The target was a DUF3606 domain-containing protein from Chitinophagaceae.

Target sequence: MPNKFDKLADEAQAITDDQFRERFSSLTSLSEIEIGKVLKSTGISRENLAALLVEIKNATDYNDKMTQSIVNIKGGVQALVAITKKLLL

Starting minibinder sequence: SEEDEEEEALRREIREVMRQLKKAIRRHRDNPDLARFFVRLLIIFNELIGGEDDEEVEEFRAEFLN

Backbone model:
Amino acid sequence: MPNKFDKLADEAQAITDDQFRERFSSLTSLSEIEIGKVLKSTGISRENLAALLVEIKNATDYNDKMTQSIVNIKGGVQALVAITKKLLL
Amino acid sequence: SEEDEEEEALRREIREVMRQLKKAIRRHRDNPDLARFFVRLLIIFNELIGGEDDEEVEEFRAEFLN
């Protein structure tokens, strides 16, 4: 079965920003407000964030070369940096 | 060039984030779901900066993602 992050990535196109933030917050222990700030400050769409979460799984499970597709997601590297900084506070 | 300077600044930022990720992984070993998520992020960042060999990254991969 897919892990919790894969499920969130699959659902991101079908859910609202508020629902996405709530589910991501429950997975990461970050507040919904902090996740919302990251989405707004980076400009990444929910769809591109979901693609980034899929690439995170793919990079670790089966295909190290899939990391290059993160570079091709508009705002993906910047969002990844911003999200990670927030997760580590 | 300006683009080269911006790229190098981003690489320095990624290295700093990786250092903090390693600390967070060690701090959260008793929360495997969170630690595993941080290990995935660490591996991606390591690939983004050129995929340098890093013994600690490979140790975390073996510990959490095998």

All structures and effects on binding here were computed, not measured, and are at best reasonable guesses.

The first candidate carried the binder mutations p.Glu13Lys and p.Leu48Ala. Glu13, in helix 1, had touched target Val81 and formed a salt bridge with target Lys85; Leu48, in helix 2, had rested against target Thr67 and Val77. Once both were introduced, the design became a weaker predicted binder. No reliable pose emerged, so charge repulsion and lost hydrophobic contact were only possible explanations. The starting design remained the incumbent, the best so far and the basis for the next candidate.

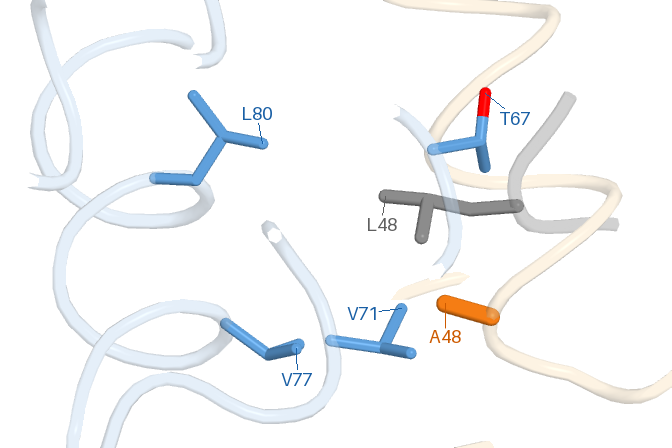
The p.Leu48Ala site near target Thr67 and Val77, with the old side chain gray, the new one orange and target residues blue. Here and below, any dashes link polar atoms that lie close in one sampled model; the discussion ignores those that don't recur across predictions.

Candidate 2 changed helix 2 residue Phe37, which had leaned on target Leu87. With p.Phe37Thr, predicted binding held steady versus the incumbent. Threonine found no lasting contact, suggesting that the ring had contributed little. The mutation was not kept.

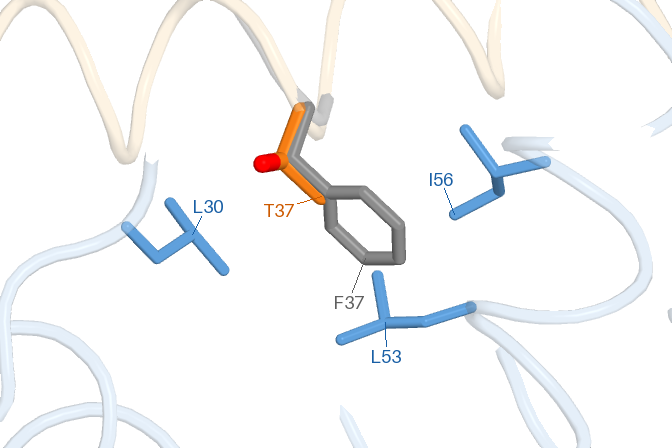
The p.Phe37Thr site with target Leu30, Leu53 and Ile56, the old binder overlaid on the new pose.

Candidate 3 combined p.Glu2Asn and p.Leu65Phe. Glu2, in helix 1, had no stable target partner, while Leu65, in helix 3, had touched target Thr60. Predicted binding went up, and this became the incumbent. Asn2 stayed off the interface and Phe65 still met target Thr60, but salt bridges appeared from binder Arg40 to target Asp6 and from binder Arg61 to target Asp61. The larger ring may have adjusted the docking, though neither mutation was tested alone.

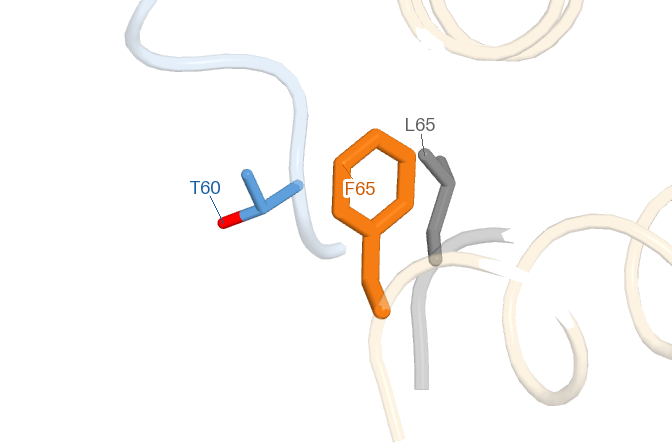
The p.Leu65Phe site beside target Thr60.

Candidate 4, p.Glu47Asp, shortened a helix 2 side chain that had lain against target Tyr62, near the like-charged target Asp64. Assessed against the target, it showed a loss in predicted affinity. Asp47 hydrogen-bonded to target Thr67, but binder Ile44 left target Met66 and binder Arg61 lost its salt bridge. Holding the negative charge closer to the backbone perhaps disturbed the local fit.

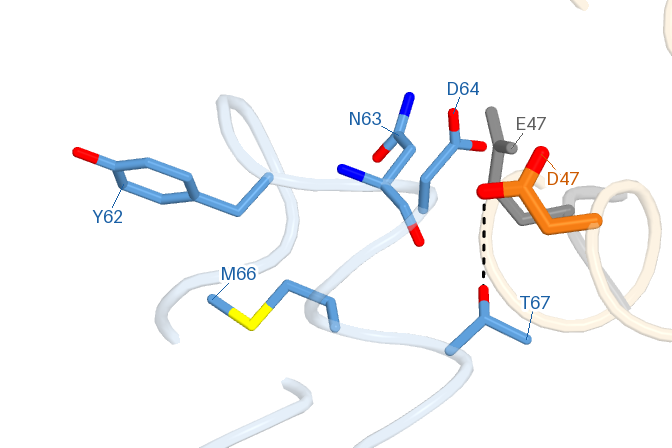
The p.Glu47Asp site with target Tyr62, Asp64 and Thr67.

Candidate 5 paired p.Ile44Ser with p.Glu52Met. Ile44, in helix 2, had nestled among target Ile56, Ala59, Met66 and Ile70; the loop residue Glu52 had grazed target Tyr62. With these in place, the design was predicted to bind more weakly. Neither new residue held a contact, and binder Arg40 shifted from target Asp6 and Ile56 to target Thr60. Small, polar serine probably left a hydrophobic patch unfilled, although the loop mutation could have contributed.

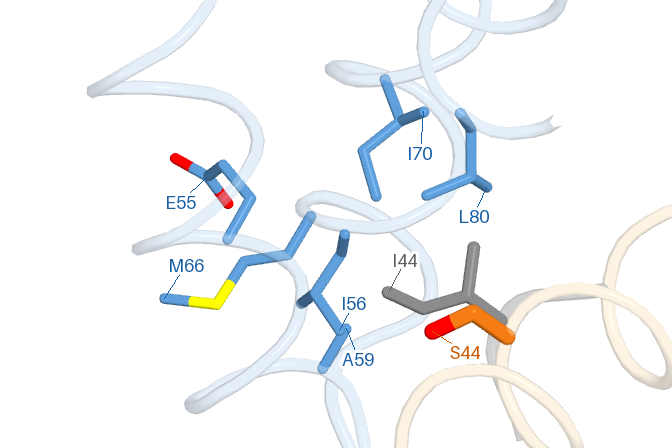
The p.Ile44Ser site with target Ile56, Ala59, Met66 and Ile70.

Candidate 6 brought p.Asp33Arg and p.Phe37Thr into helix 2. Asp33 had made a backbone hydrogen bond with target Asn3, and Phe37 in this incumbent had reached target Phe5, Ile56 and Leu87. Modelled binding held level with the incumbent, which stayed. Arg33 had no steady partner, Thr37 only brushed target Leu87, and binder Arg40 lost its salt bridge. The contacts did not explain why these losses were tolerated.

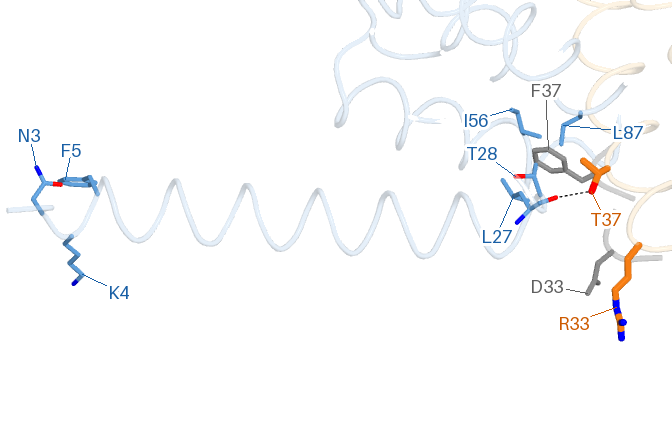
The p.Phe37Thr and p.Asp33Arg sites with target Asn3, Phe5 and Leu87.

Candidate 7 replaced two helix 2 rings through p.Phe38Val and p.Phe45His. Phe38 had covered target Leu87 and Leu88, and Phe45 target Leu80, Val81 and Thr84. What happened to computed binding was that it fell. Val38 merely skimmed target Leu88, His45 missed target Val81, and binder Leu41 lost target Thr84. This largely nonpolar target helix probably preferred large hydrophobic partners, but the two effects could not be separated.

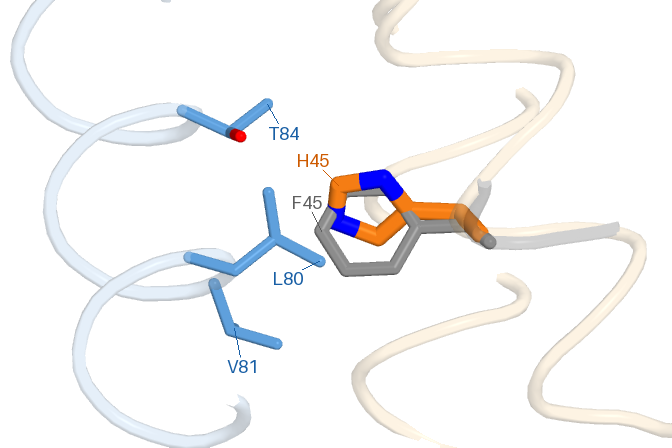
The p.Phe45His site with target Leu80, Val81 and Thr84.

Candidate 8 carried p.Ile44Leu and p.Arg61Lys. Ile44 had occupied the patch around target Ile56 and Met66, and Arg61, in helix 3, had paired with target Asp61. The variant registered a drop in predicted affinity. Leu44 met target Tyr62, Ile70 and Leu80, Lys61 made no lasting contact, and binder Arg40 lost its salt bridge. Both swaps preserved chemical character, so side-chain shape or reach likely mattered at one or both sites.

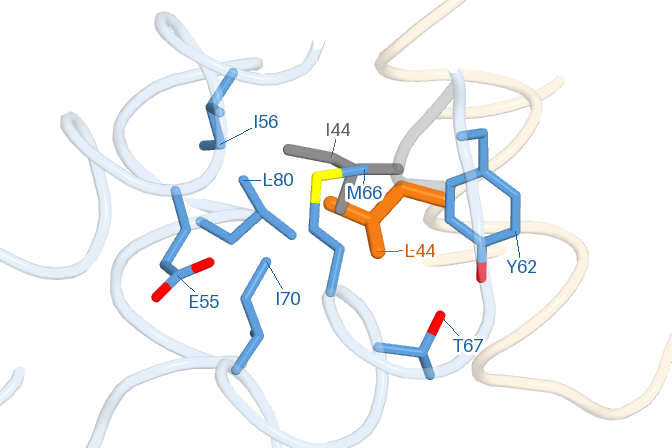
The p.Ile44Leu site with target Ile56, Tyr62, Ile70 and Leu80.

Candidate 9, p.Glu47Gln, removed the charge from the residue beside target Tyr62 and Asp64. Once it was introduced, the modelled binder became neither tighter nor weaker. Gln47 kept target Tyr62 and hydrogen-bonded to target Thr67 and the backbone of target Asn63, while binder Arg61 lost its salt bridge. Gains and losses may have cancelled, and the incumbent stood.

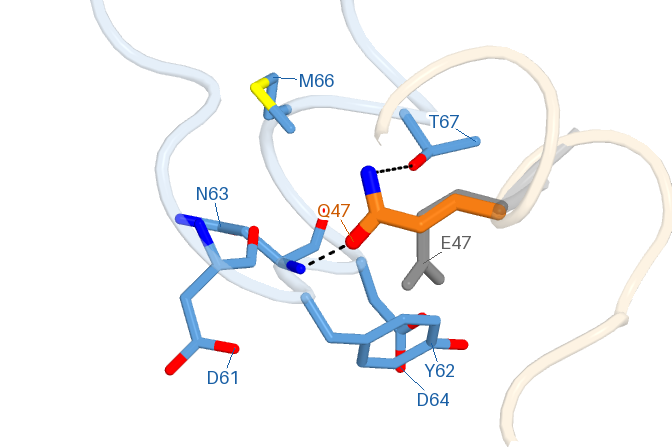
The p.Glu47Gln site with target Tyr62, Asn63, Asp64 and Thr67.

Candidate 10 altered helix 2 neighbors with p.Ile43Ala and p.Ile44Thr. Ile43 had touched target Thr60, and Ile44 target Ile56, Ala59, Met66 and Ile70. Predicted binding deteriorated versus the incumbent. Ala43 lost contact, Thr44 retained only target Met66, and binder Arg40 again left target Asp6 and Ile56. Threonine is branched like isoleucine but smaller and more polar, which probably suited the patch poorly; trimming Ile43 may also have hurt.

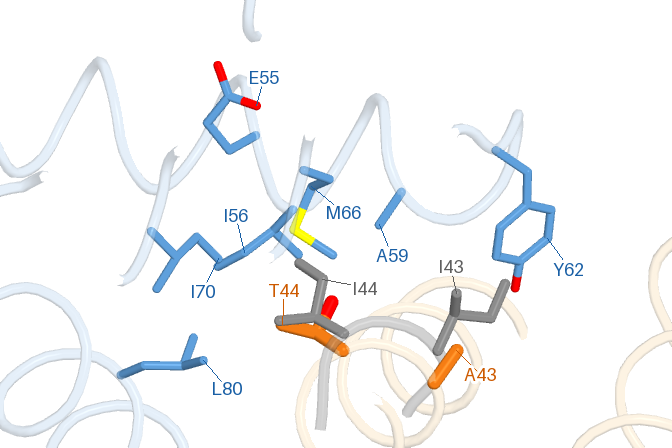
The p.Ile44Thr and p.Ile43Ala sites with target Ile56, Ala59, Met66 and Ile70.

Candidate 11 joined p.Glu47Ser to p.Ala62Arg. Glu47 had sat against target Tyr62, while binder Ala62, in helix 3, had no regular partner. Computed binding stayed put, and neither mutation was retained. Ser47 lightly brushed target Tyr62, Met66 and Thr67, and Arg62 engaged nothing consistently. Position 47 apparently did not require a long side chain.

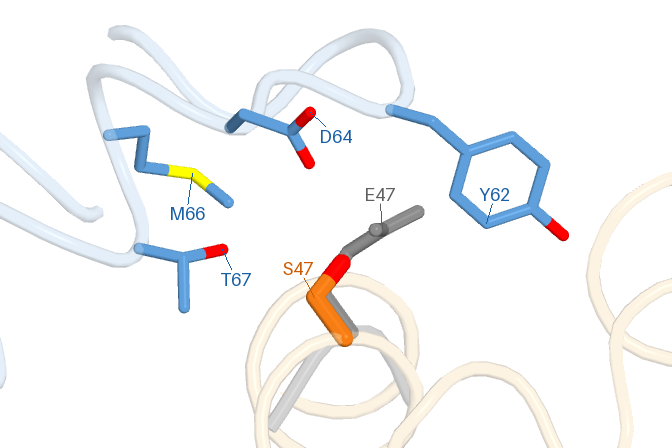
The p.Glu47Ser site with target Tyr62, Met66 and Thr67.

Candidate 12, p.Val17Leu, enlarged a helix 1 residue that had contacted target Thr84 and Lys85. Evaluated against the target, it gave a gain in predicted affinity and became the incumbent. Leu17 kept both partners and added target Val81. Its extra carbon probably let it cover nonpolar surface that valine could not reach.

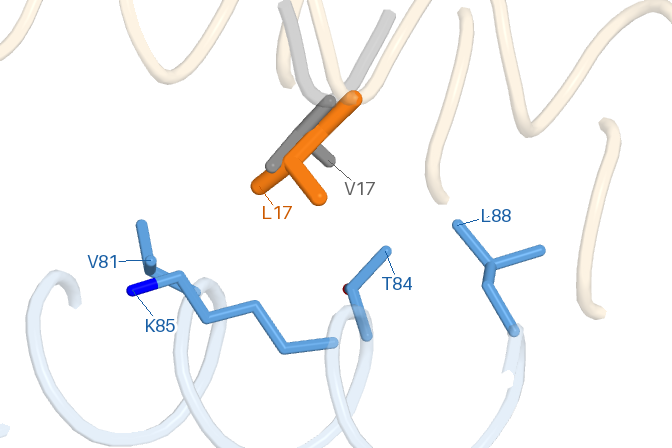
The p.Val17Leu site with target Val81, Thr84 and Lys85.

Candidate 13 carried p.Asp33Arg alone, where Asp33 had rested against target Asn3 and Lys4. Once arginine was introduced, the design became a weaker binder in the prediction. Arg33 held no contact, binder Leu34 and Phe37 lost target Phe5, and binder Leu17 lost target Lys85. A long cation may have unsettled the target's N-terminal segment, but any such effect depended on context, since the same mutation had been tolerated alongside p.Phe37Thr in the previous incumbent.

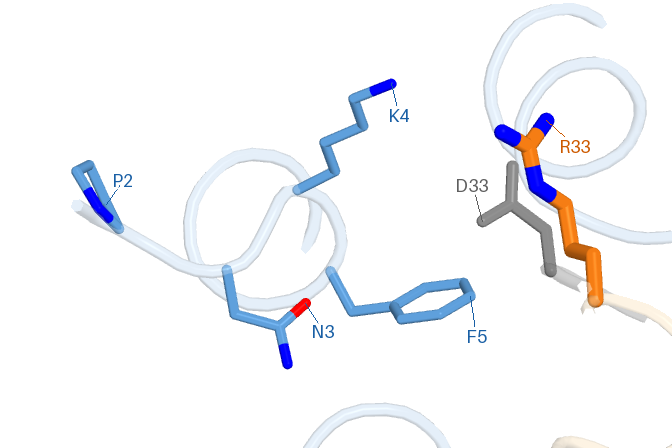
The p.Asp33Arg site with target Asn3, Lys4 and Phe5.

Candidate 14 applied p.Glu47Gln to the newer incumbent, whose Glu47 had touched target Tyr62 and Thr67 near target Asp64. Predicted binding held steady, and the incumbent remained. Gln47 kept both contacts and hydrogen-bonded to the backbone of target Asn63. That bond may simply have replaced one with water, bringing little net benefit.

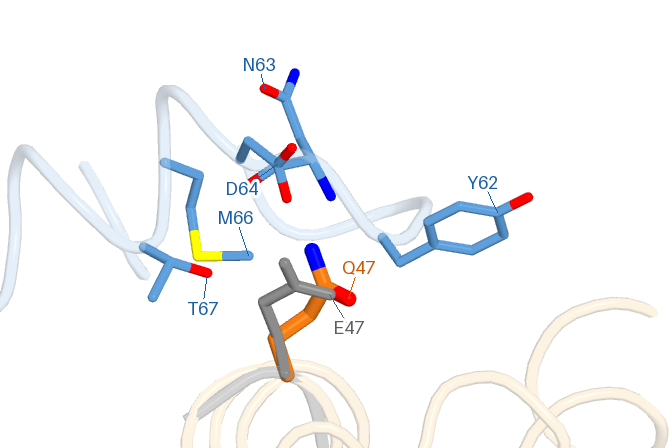
The p.Glu47Gln site beside target Tyr62, Asn63 and Thr67.

Candidate 15 placed p.Glu3Leu and p.Gln20Arg in helix 1. Glu3 had no persistent target contact, and Gln20 had only grazed target Leu88. Modelled binding rose, and both mutations were carried forward. Leu3 stayed off the interface, whereas Arg20 lay against target Leu88 and hydrogen-bonded to its backbone. Arginine's long stem and hydrogen-donating tip offered a plausible explanation, though no candidate isolated it.

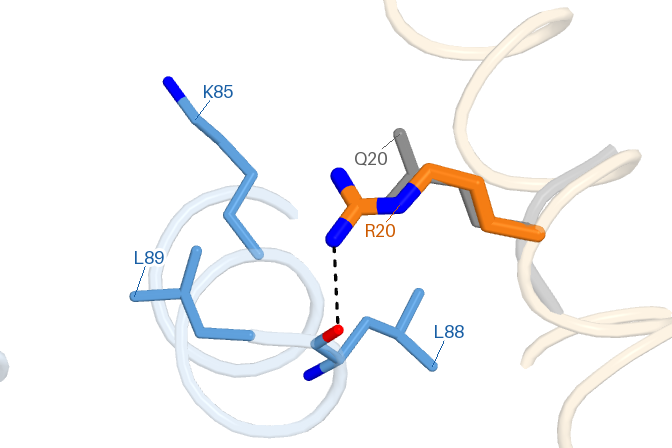
The p.Gln20Arg site with target Lys85, Leu88 and Leu89.

Candidate 16 repeated p.Glu47Gln, with Glu47 now against target Tyr62 and Met66 and still near target Asp64. The variant showed no appreciable change in predicted affinity and was not kept. Gln47 traded those contacts for a hydrogen bond to target Thr67, again suggesting that relieving the like-charge pairing gained little.

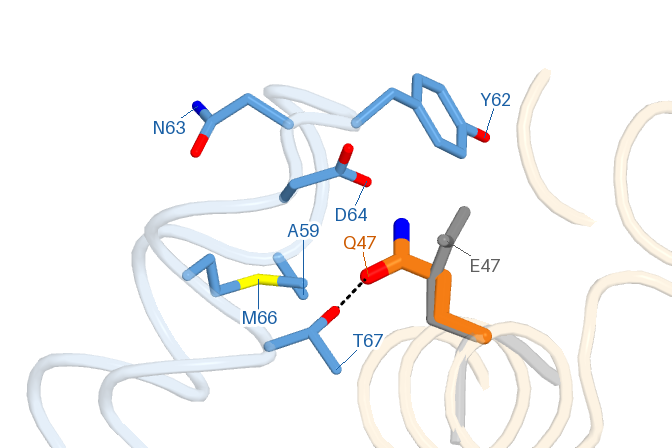
The p.Glu47Gln site among target Tyr62, Asp64, Met66 and Thr67.

Candidate 17 introduced p.Leu34His and p.Leu41Phe in helix 2. Leu34 had touched target Phe5, and Leu41 had sat among target Ile56, Leu80 and Thr84. With both in place, the design became a far weaker predicted binder. His34 lost contact, while Phe41 exchanged target Thr84 for target Ile83 and Leu87. Binder Asp33 also released target Asn3, and binder Leu17 lost target Lys85. The bulky ring may have wedged the surfaces out of register, or histidine may have loosened the hold on the target's N-terminus, or both.

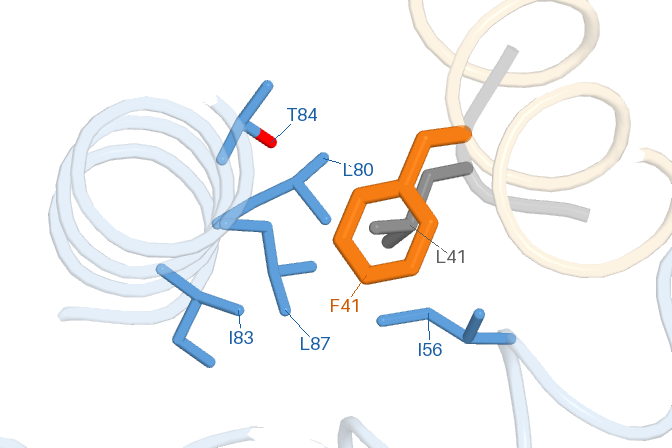
The p.Leu41Phe site with target Ile56, Leu80, Ile83, Thr84 and Leu87.

The best design was candidate 15, carrying p.Glu2Asn, p.Glu3Leu, p.Val17Leu, p.Gln20Arg and p.Leu65Phe. It was predicted to bind far better than the start, with a confidently modelled interface.

Final sequence: SNLDEEEEALRREIRELMRRLKKAIRRHRDNPDLARFFVRLLIIFNELIGGEDDEEVEEFRAEFFN

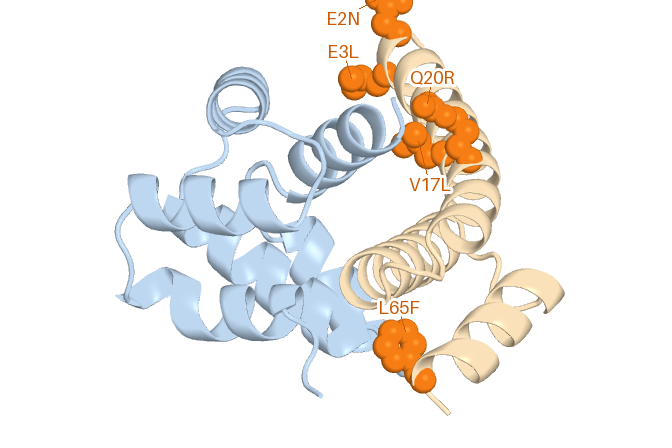
The whole final complex, with the target pale blue, the binder pale orange and side chains that differ from the start as orange spheres.

Overall, the predictions favored a hydrophobic binder face built from Leu17, Leu21, Phe38, Leu41, Ile44 and Phe45, covering target Ile56, Met66, Ile70 and the target helix from Leu80 to Leu88. Leucine at binder position 17 was the only gain traced to a single mutation. Isoleucine appeared best suited to position 44, although every alternative came with a second mutation.

Around that core, the favored design placed Glu13 against target Lys85, Arg20 at the backbone of target Leu88, Asp33 by target Asn3 and Lys4, Arg40 against target Asp6, and Arg61 and Phe65 at target Thr60. Binder position 37 tolerated threonine, and position 47 accepted glutamine or serine but not aspartate. The predictions argued against arginine at position 33 with Phe37 present and, on the evidence of paired mutations, against reversing the charge at 13, enlarging Leu41, or making the hydrophobic face smaller or more polar.